Side-chain swaps in a nanobody directed at a LytTR-type protein

A glutamate, set on a strand among histidine, isoleucine and leucine side chains, was the most distinctive residue of the site on the target, an HTH LytTR-type domain-containing protein from Pedobacter. The binder was a nanobody, numbered here sequentially rather than by an antibody scheme. Nothing was measured; every structure and outcome was computed.

Target sequence: MQKIILNNELTLSFEPLGKRVRLVVSTTANELVCRKETIKNLTSFLKLEENHLFKGRLQLNKHGDIIELNIQNKPTALISSKDFEQILNNLQ

Starting nanobody: DVQLVESGGGLVQAGGSLRLSCAASGFTSGGAHMYWGRQAPGKGREWVSGISPDGSNTAYASSVKGRFTISRDNAKNTLYLQMNNLKPEDTALYYCAKSPDYDDEDDPRWKKFYWGQGTQVTVSS

Predicted structure:
Amino acid sequence: MQKIILNNELTLSFEPLGKRVRLVVSTTANELVCRKETIKNLTSFLKLEENHLFKGRLQLNKHGDIIELNIQNKPTALISSKDFEQILNNLQ
Amino acid sequence: DVQLVESGGGLVQAGGSLRLSCAASGFTSGGAHMYWGRQAPGKGREWVSGISPDGSNTAYASSVKGRFTISRDNAKNTLYLQMNNLKPEDTALYYCAKSPDYDDEDDPRWKKFYWGQGTQVTVSS
């Protein structure tokens, strides 16, 4: 399982699920939200300079090398697109 | 009204440092992602760095990672960019940006970032 620490409270985890990945935002105690997506579509999300993934409670917005993570339409965290890509590569 | 006013730009020799500031008003600073972007002559605007609302989470363009540090002071409603080991390639107009106000049901086509007027950074070789 690969993880990106978002802040003092939150972690983004990448849980393999066959050809899909379960993206989970959690605290130490609780899962807050998850989304399932294929590695192919996650990789395609990273190809554009400006892009958007998911609708609803977890959303990712790509701005160049920066990925904005929003939970319930609230600005929550930023992650590096390089870190995201490295994790996807490790899952393949 | 959202206002973003950048300062701290100037002329510096390669290898030098500058610290940019962005004075923000018209919104609660701790409620928004904030960013630095830049535009070099004859090129499109590119994202440089971003910081989460509470300041705990940052991200950088690969071209500046390890050299630039974004920070914010929400009590002063101010965003900073510390730029070290500057290179001629860093010459650009640097802009402060605020993420759109996100609401449920908003159409993404109408979401726009708020941008300042920019501060010029020129790095001589």

The first mutant carried A59R in CDR2, where the binder's Ala59 rested against target Ile66. Under this swap, the predicted interaction was strongly disfavoured, and the starting design remained the current lead. No reliable pose emerged, possibly because arginine was too long for the space that a methyl group had occupied.

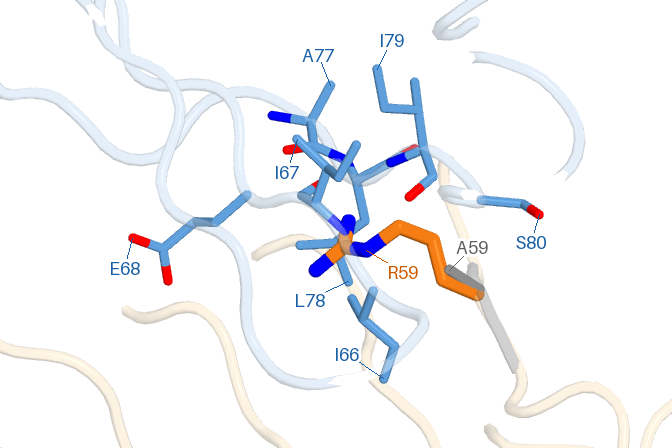
A59R laid onto the earlier pose near target Ile66, Leu78 and Ile79, with the old side chain gray, the new one orange and target residues blue. Here and below, any dashes link polar atoms that lie close in one sampled model; only those that persist from model to model count as bonds in the text.

N57D altered a CDR2 asparagine that hydrogen-bonded to the target backbone at Leu6 and Leu78 and lay against Ala77. Owing to this swap, the modelled complex weakened greatly. The mutant could not be placed with confidence. Aspartate keeps the shape of asparagine but gains a charge and cannot donate a hydrogen bond, which probably suited the backbone carbonyls poorly.

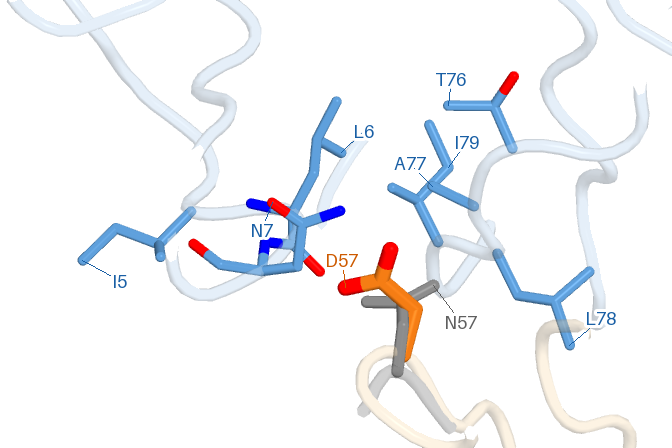
N57D laid onto the earlier pose, beside target Leu6, Ala77 and Leu78.

In CDR3, D104E lengthened an aspartate that hydrogen-bonded to target Asn73. The swap was roughly neutral for predicted binding and was not kept. Glu104 found no lasting partner, suggesting that the original bond contributed little.

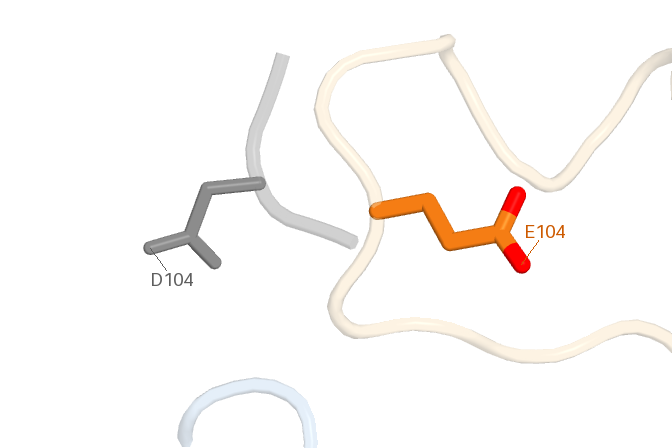
D104E with the old binder laid onto the new pose and no target residue close enough to draw.

The next mutant combined H33F and D107P. In CDR1, His33 lay against target Glu68 and the stretch from Pro75 to Leu78, hydrogen-bonding to Asn70 and the Thr76 backbone; Asp107 in CDR3 had no persistent target contact. The computed verdict was an improved binder, which became the current lead. Phe33 kept the packing without the hydrogen bonds, while Pro107 still lacked a steady partner. A nonpolar ring may have suited the patch, or proline may have stiffened CDR3, but neither swap was tested alone.

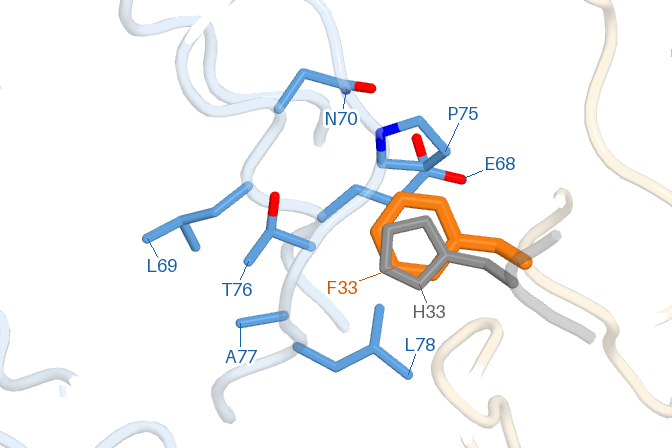
H33F among target Glu68, Asn70 and Pro75 to Leu78.

F33N and F113L together replaced that new ring and a CDR3 phenylalanine that leaned on target His63. In terms of predicted binding, the pair made the nanobody far inferior to the current lead. No dependable pose was obtained. Lost aromatic packing was a plausible cause, although it could not be assigned to either position.

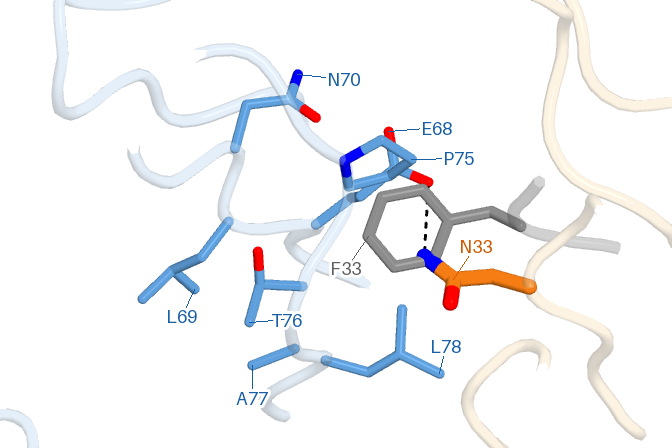
F33N with target Glu68, Asn70 and Pro75 to Leu78.

Y35W was paired with F113P. The binder's Tyr35, in CDR1, touched target His63, Ile66 and Glu68 and hydrogen-bonded to that glutamate, while Phe113 also met His63. In this mutant, the modelled interaction was heavily disfavoured. Trp35 retained only Ile66, and Pro113 had no stable contact. Binder Ser99 gained a hydrogen bond to Glu68, but Ser62 lost its backbone bond to target Asp65. The new bond apparently could not offset the losses, for which either swap might have been responsible.

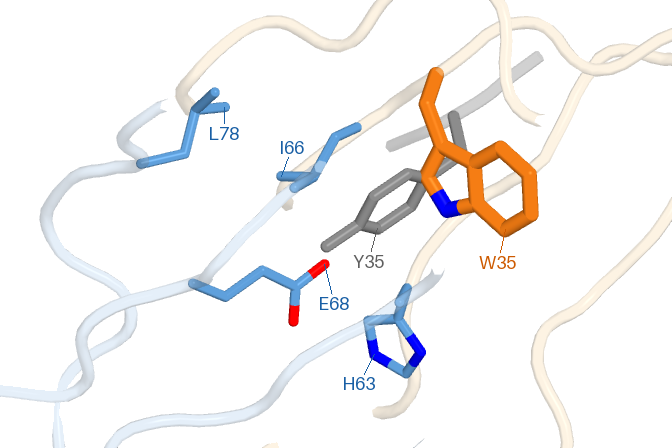
Y35W beside target His63, Ile66, Glu68 and Leu78.

S52N changed a CDR2 serine that only grazed target Thr76, Ala77 and Leu78. With this swap the predicted complex strengthened, and the mutant became the current lead. Asn52 hydrogen-bonded to the Thr76 backbone, and binder Ala59 gained contact with target Leu78. The longer amide probably spanned a gap that serine could not.

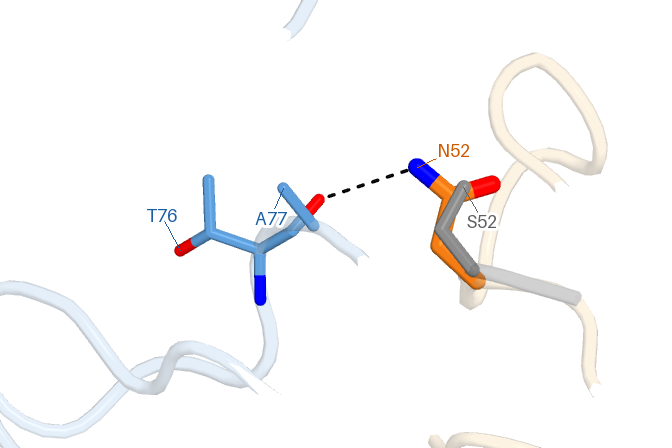
S52N next to target Thr76 and Ala77.

D104Y returned to the binder's Asp104, which by then only brushed target Asn73. The swap was favourable for computed binding and was carried forward. Tyr104 hydrogen-bonded to target Asn70 and packed against both Asn70 and Asn73. A broad ring with a polar tip seemed to suit these flat amides better than either acid had.

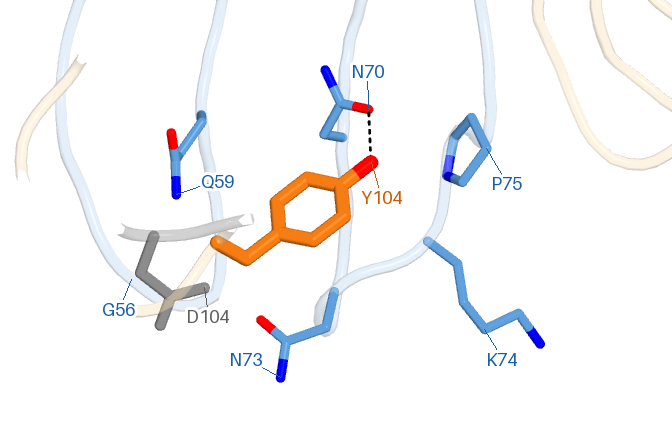
D104Y near target Gln59, Asn70, Asn73 and Lys74.

P53W replaced the CDR2 proline that sat against target Pro75. The predicted verdict was a severely impaired binder. Despite its size, Trp53 scarcely reached Pro75, although binder Ala61 gained contact with target Asp65. Proline may have supplied both a close fit and a loop shape that tryptophan could not reproduce.

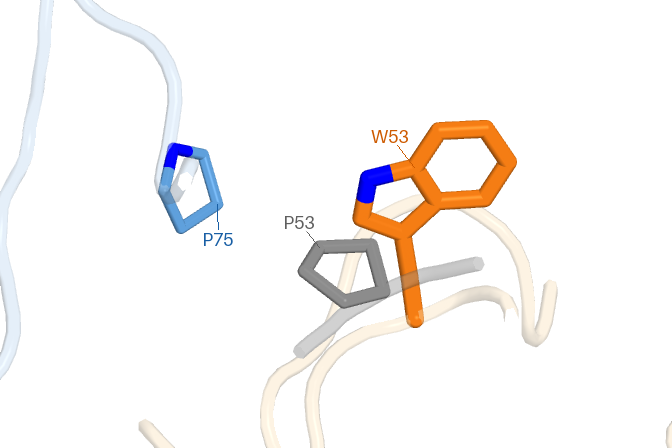
P53W beside target Pro75.

N57L put a hydrocarbon in place of binder Asn57, which still bonded to the target backbone at Leu6 and Leu78 and touched Ala77 and Leu78. For binding the target, this was expected to leave the mutant far below the current lead. Leu57 lay against Leu6, Asn7 and Ala77, but that packing seemingly could not replace the hydrogen bonds.

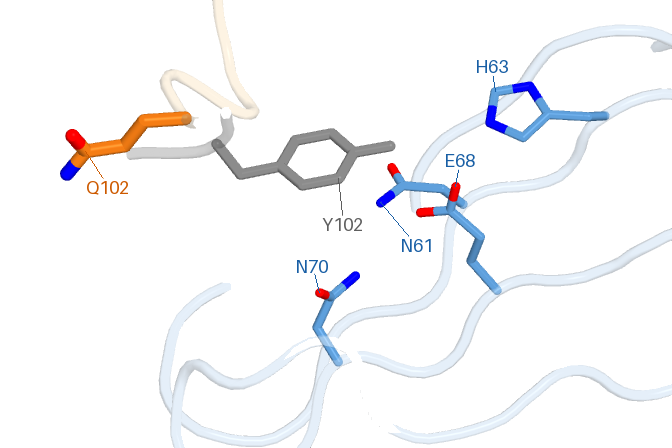
Y102Q near target Asn61, His63, Glu68 and Asn70.

Preceding N57L in the order of testing, and made on the same lead, was Y102Q, which replaced a CDR3 tyrosine hydrogen-bonded to target Glu68. Under this swap, the predicted interaction was essentially unaffected, and tyrosine was retained. Gln102 made no consistent contact, so that bond appeared dispensable. Neither Y102Q nor N57L was carried forward.

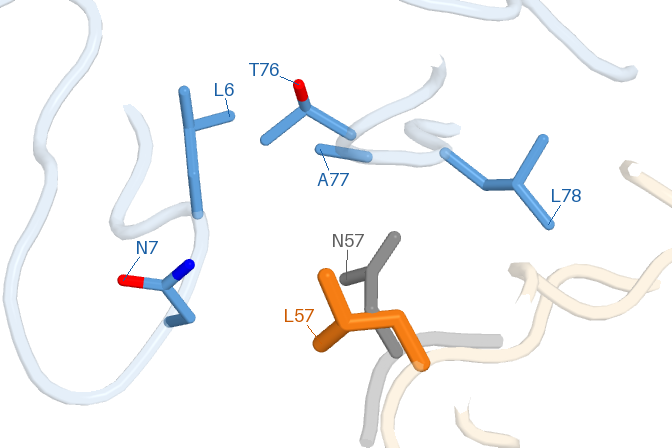
N57L among target Leu6, Asn7, Ala77 and Leu78.

I51Y enlarged a CDR2 isoleucine that made only glancing contact with target Leu78. Owing to the swap, the modelled complex weakened sharply. Tyr51 touched Leu78 just as lightly, and binder Asn52 gained packing against it. These contacts did not explain the result; the ring may have disturbed the nanobody's own fold.

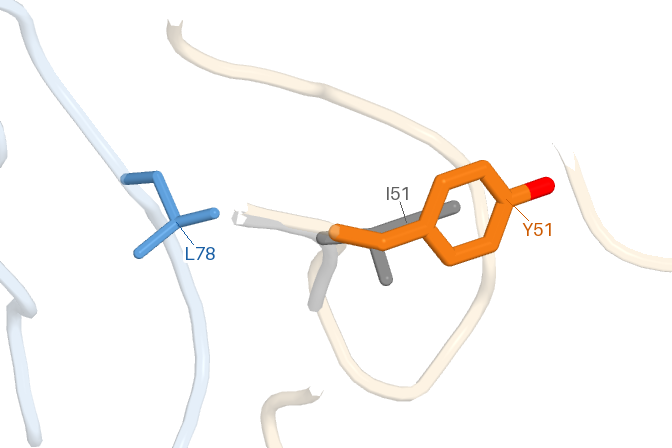
I51Y beside target Leu78.

Y102K introduced a positive charge where binder Tyr102 hydrogen-bonded to target Glu68. It was about neutral for predicted binding, and the current lead stood. Lys102 did not settle on the target. Instead, binder Arg109 formed a salt bridge with Glu68, while Tyr104 lost its packing against target Asn73. These changes may have balanced, although the glutamine mutant had already suggested a tolerant position.

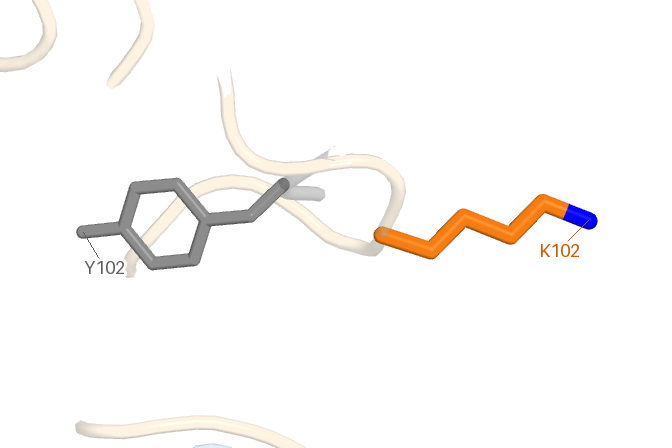
Y102K with the old binder laid onto the new pose and no target residue near enough to draw.

N57S shortened the binder asparagine that bridged the backbones of target Leu6 and Leu78. The computed verdict was an improved binder, adopted as the current lead. Ser57 kept the Leu78 bond and the Ala77 contact but gave up Leu6, and binder Ala59 now reached target Ile79. Taken with the aspartate and leucine mutants, this suggested a preference for a small, uncharged hydrogen-bonding group, perhaps because it let CDR2 sit closer.

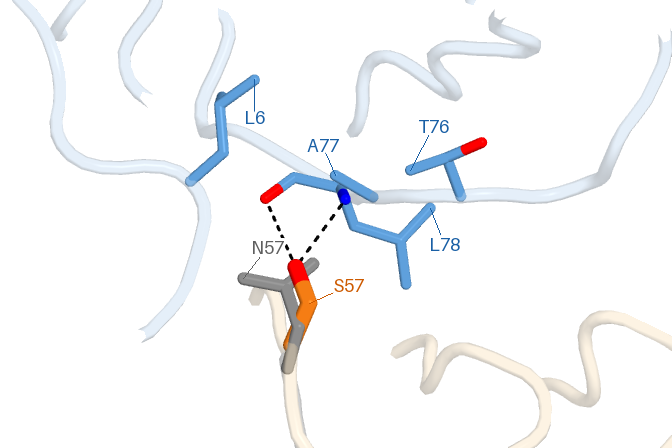
N57S with target Leu6, Thr76, Ala77 and Leu78.

S57M exchanged that serine, with its Ala77 contact and Leu78 bond, for a long nonpolar chain. In terms of predicted binding, the mutant was far inferior to the current lead. Met57 touched target Leu6 and Ala77 without a hydrogen bond. Binder Ala59 lost Leu78 and Ile79, and Tyr102 lost its packing on Glu68. As with leucine, bulk seemed a poor substitute for the backbone bond.

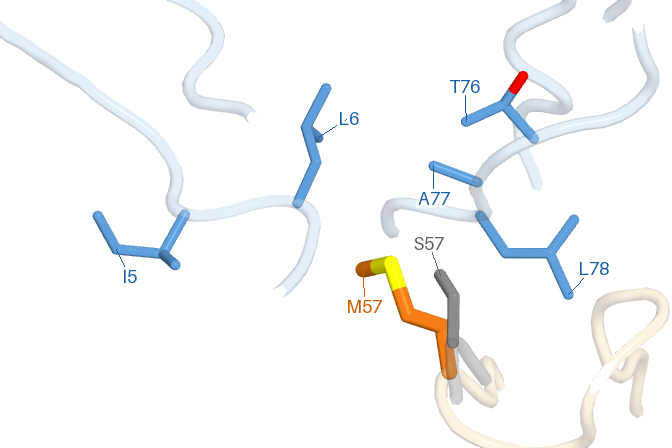
S57M near target Leu6, Ala77 and Leu78.

Y104D restored the original aspartate where binder Tyr104 now made a backbone hydrogen bond to target Gln59, bonded to Asn70, and lay against Asn70, Asn73 and Lys74. Under this reversal, the modelled interaction was disfavoured. Asp104 held no steady contact, supporting the inference that the reach and surface of tyrosine mattered.

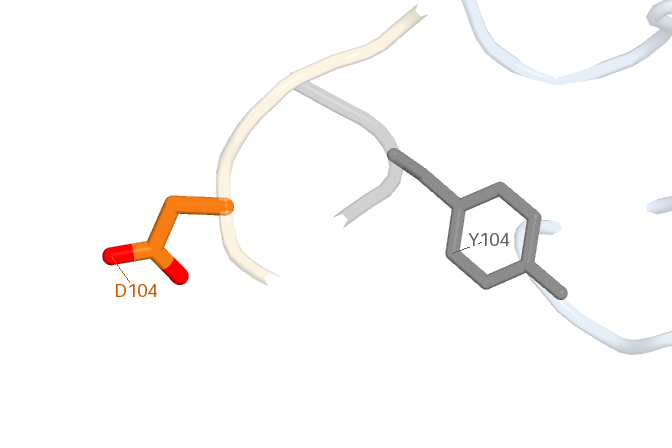
Y104D with the old binder laid onto the new pose and no target residue within drawing distance.

The best design overall carried H33F, S52N, N57S, D104Y and D107P. It was predicted to bind far better than the starting nanobody, with a confidently modelled interface.

Final nanobody: DVQLVESGGGLVQAGGSLRLSCAASGFTSGGAFMYWGRQAPGKGREWVSGINPDGSSTAYASSVKGRFTISRDNAKNTLYLQMNNLKPEDTALYYCAKSPDYDYEDPPRWKKFYWGQGTQVTVSS

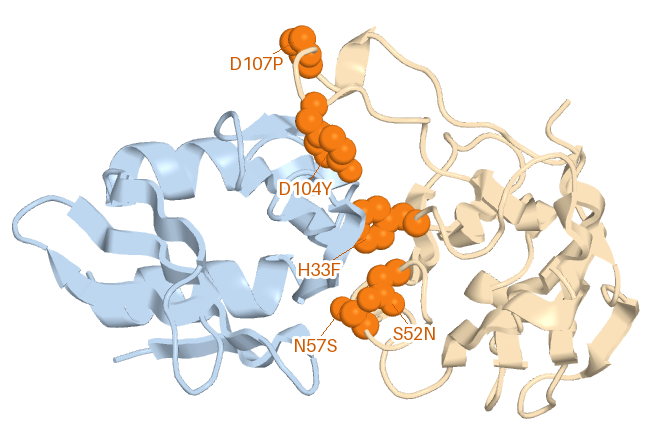
The final complex, with the target pale blue, the binder pale orange and side chains that differ from the start as orange spheres.

The predictions favoured a binder that met this site with aromatic rings: Phe33 over target Glu68 and Pro75 to Leu78, Tyr35 bonded to Glu68, Phe113 against His63, and Tyr104 across Asn70, Asn73 and Lys74. Of these, only position 104 was tested alone. In CDR2 they favoured compact residues, with Asn52 and Ser57 hydrogen-bonding to the target backbone and Pro53 and Ala59 packing closely. Framework Trp47 and Ser62 bonded to target Glu50 and Asp65 respectively but were never varied, whereas position 102 tolerated both replacements. The predictions argued against bulky swaps at 51, 53 and 59, acidic or large nonpolar side chains at 57, an acid in place of Tyr104, and replacing Phe113 together with the ring at 33 or 35.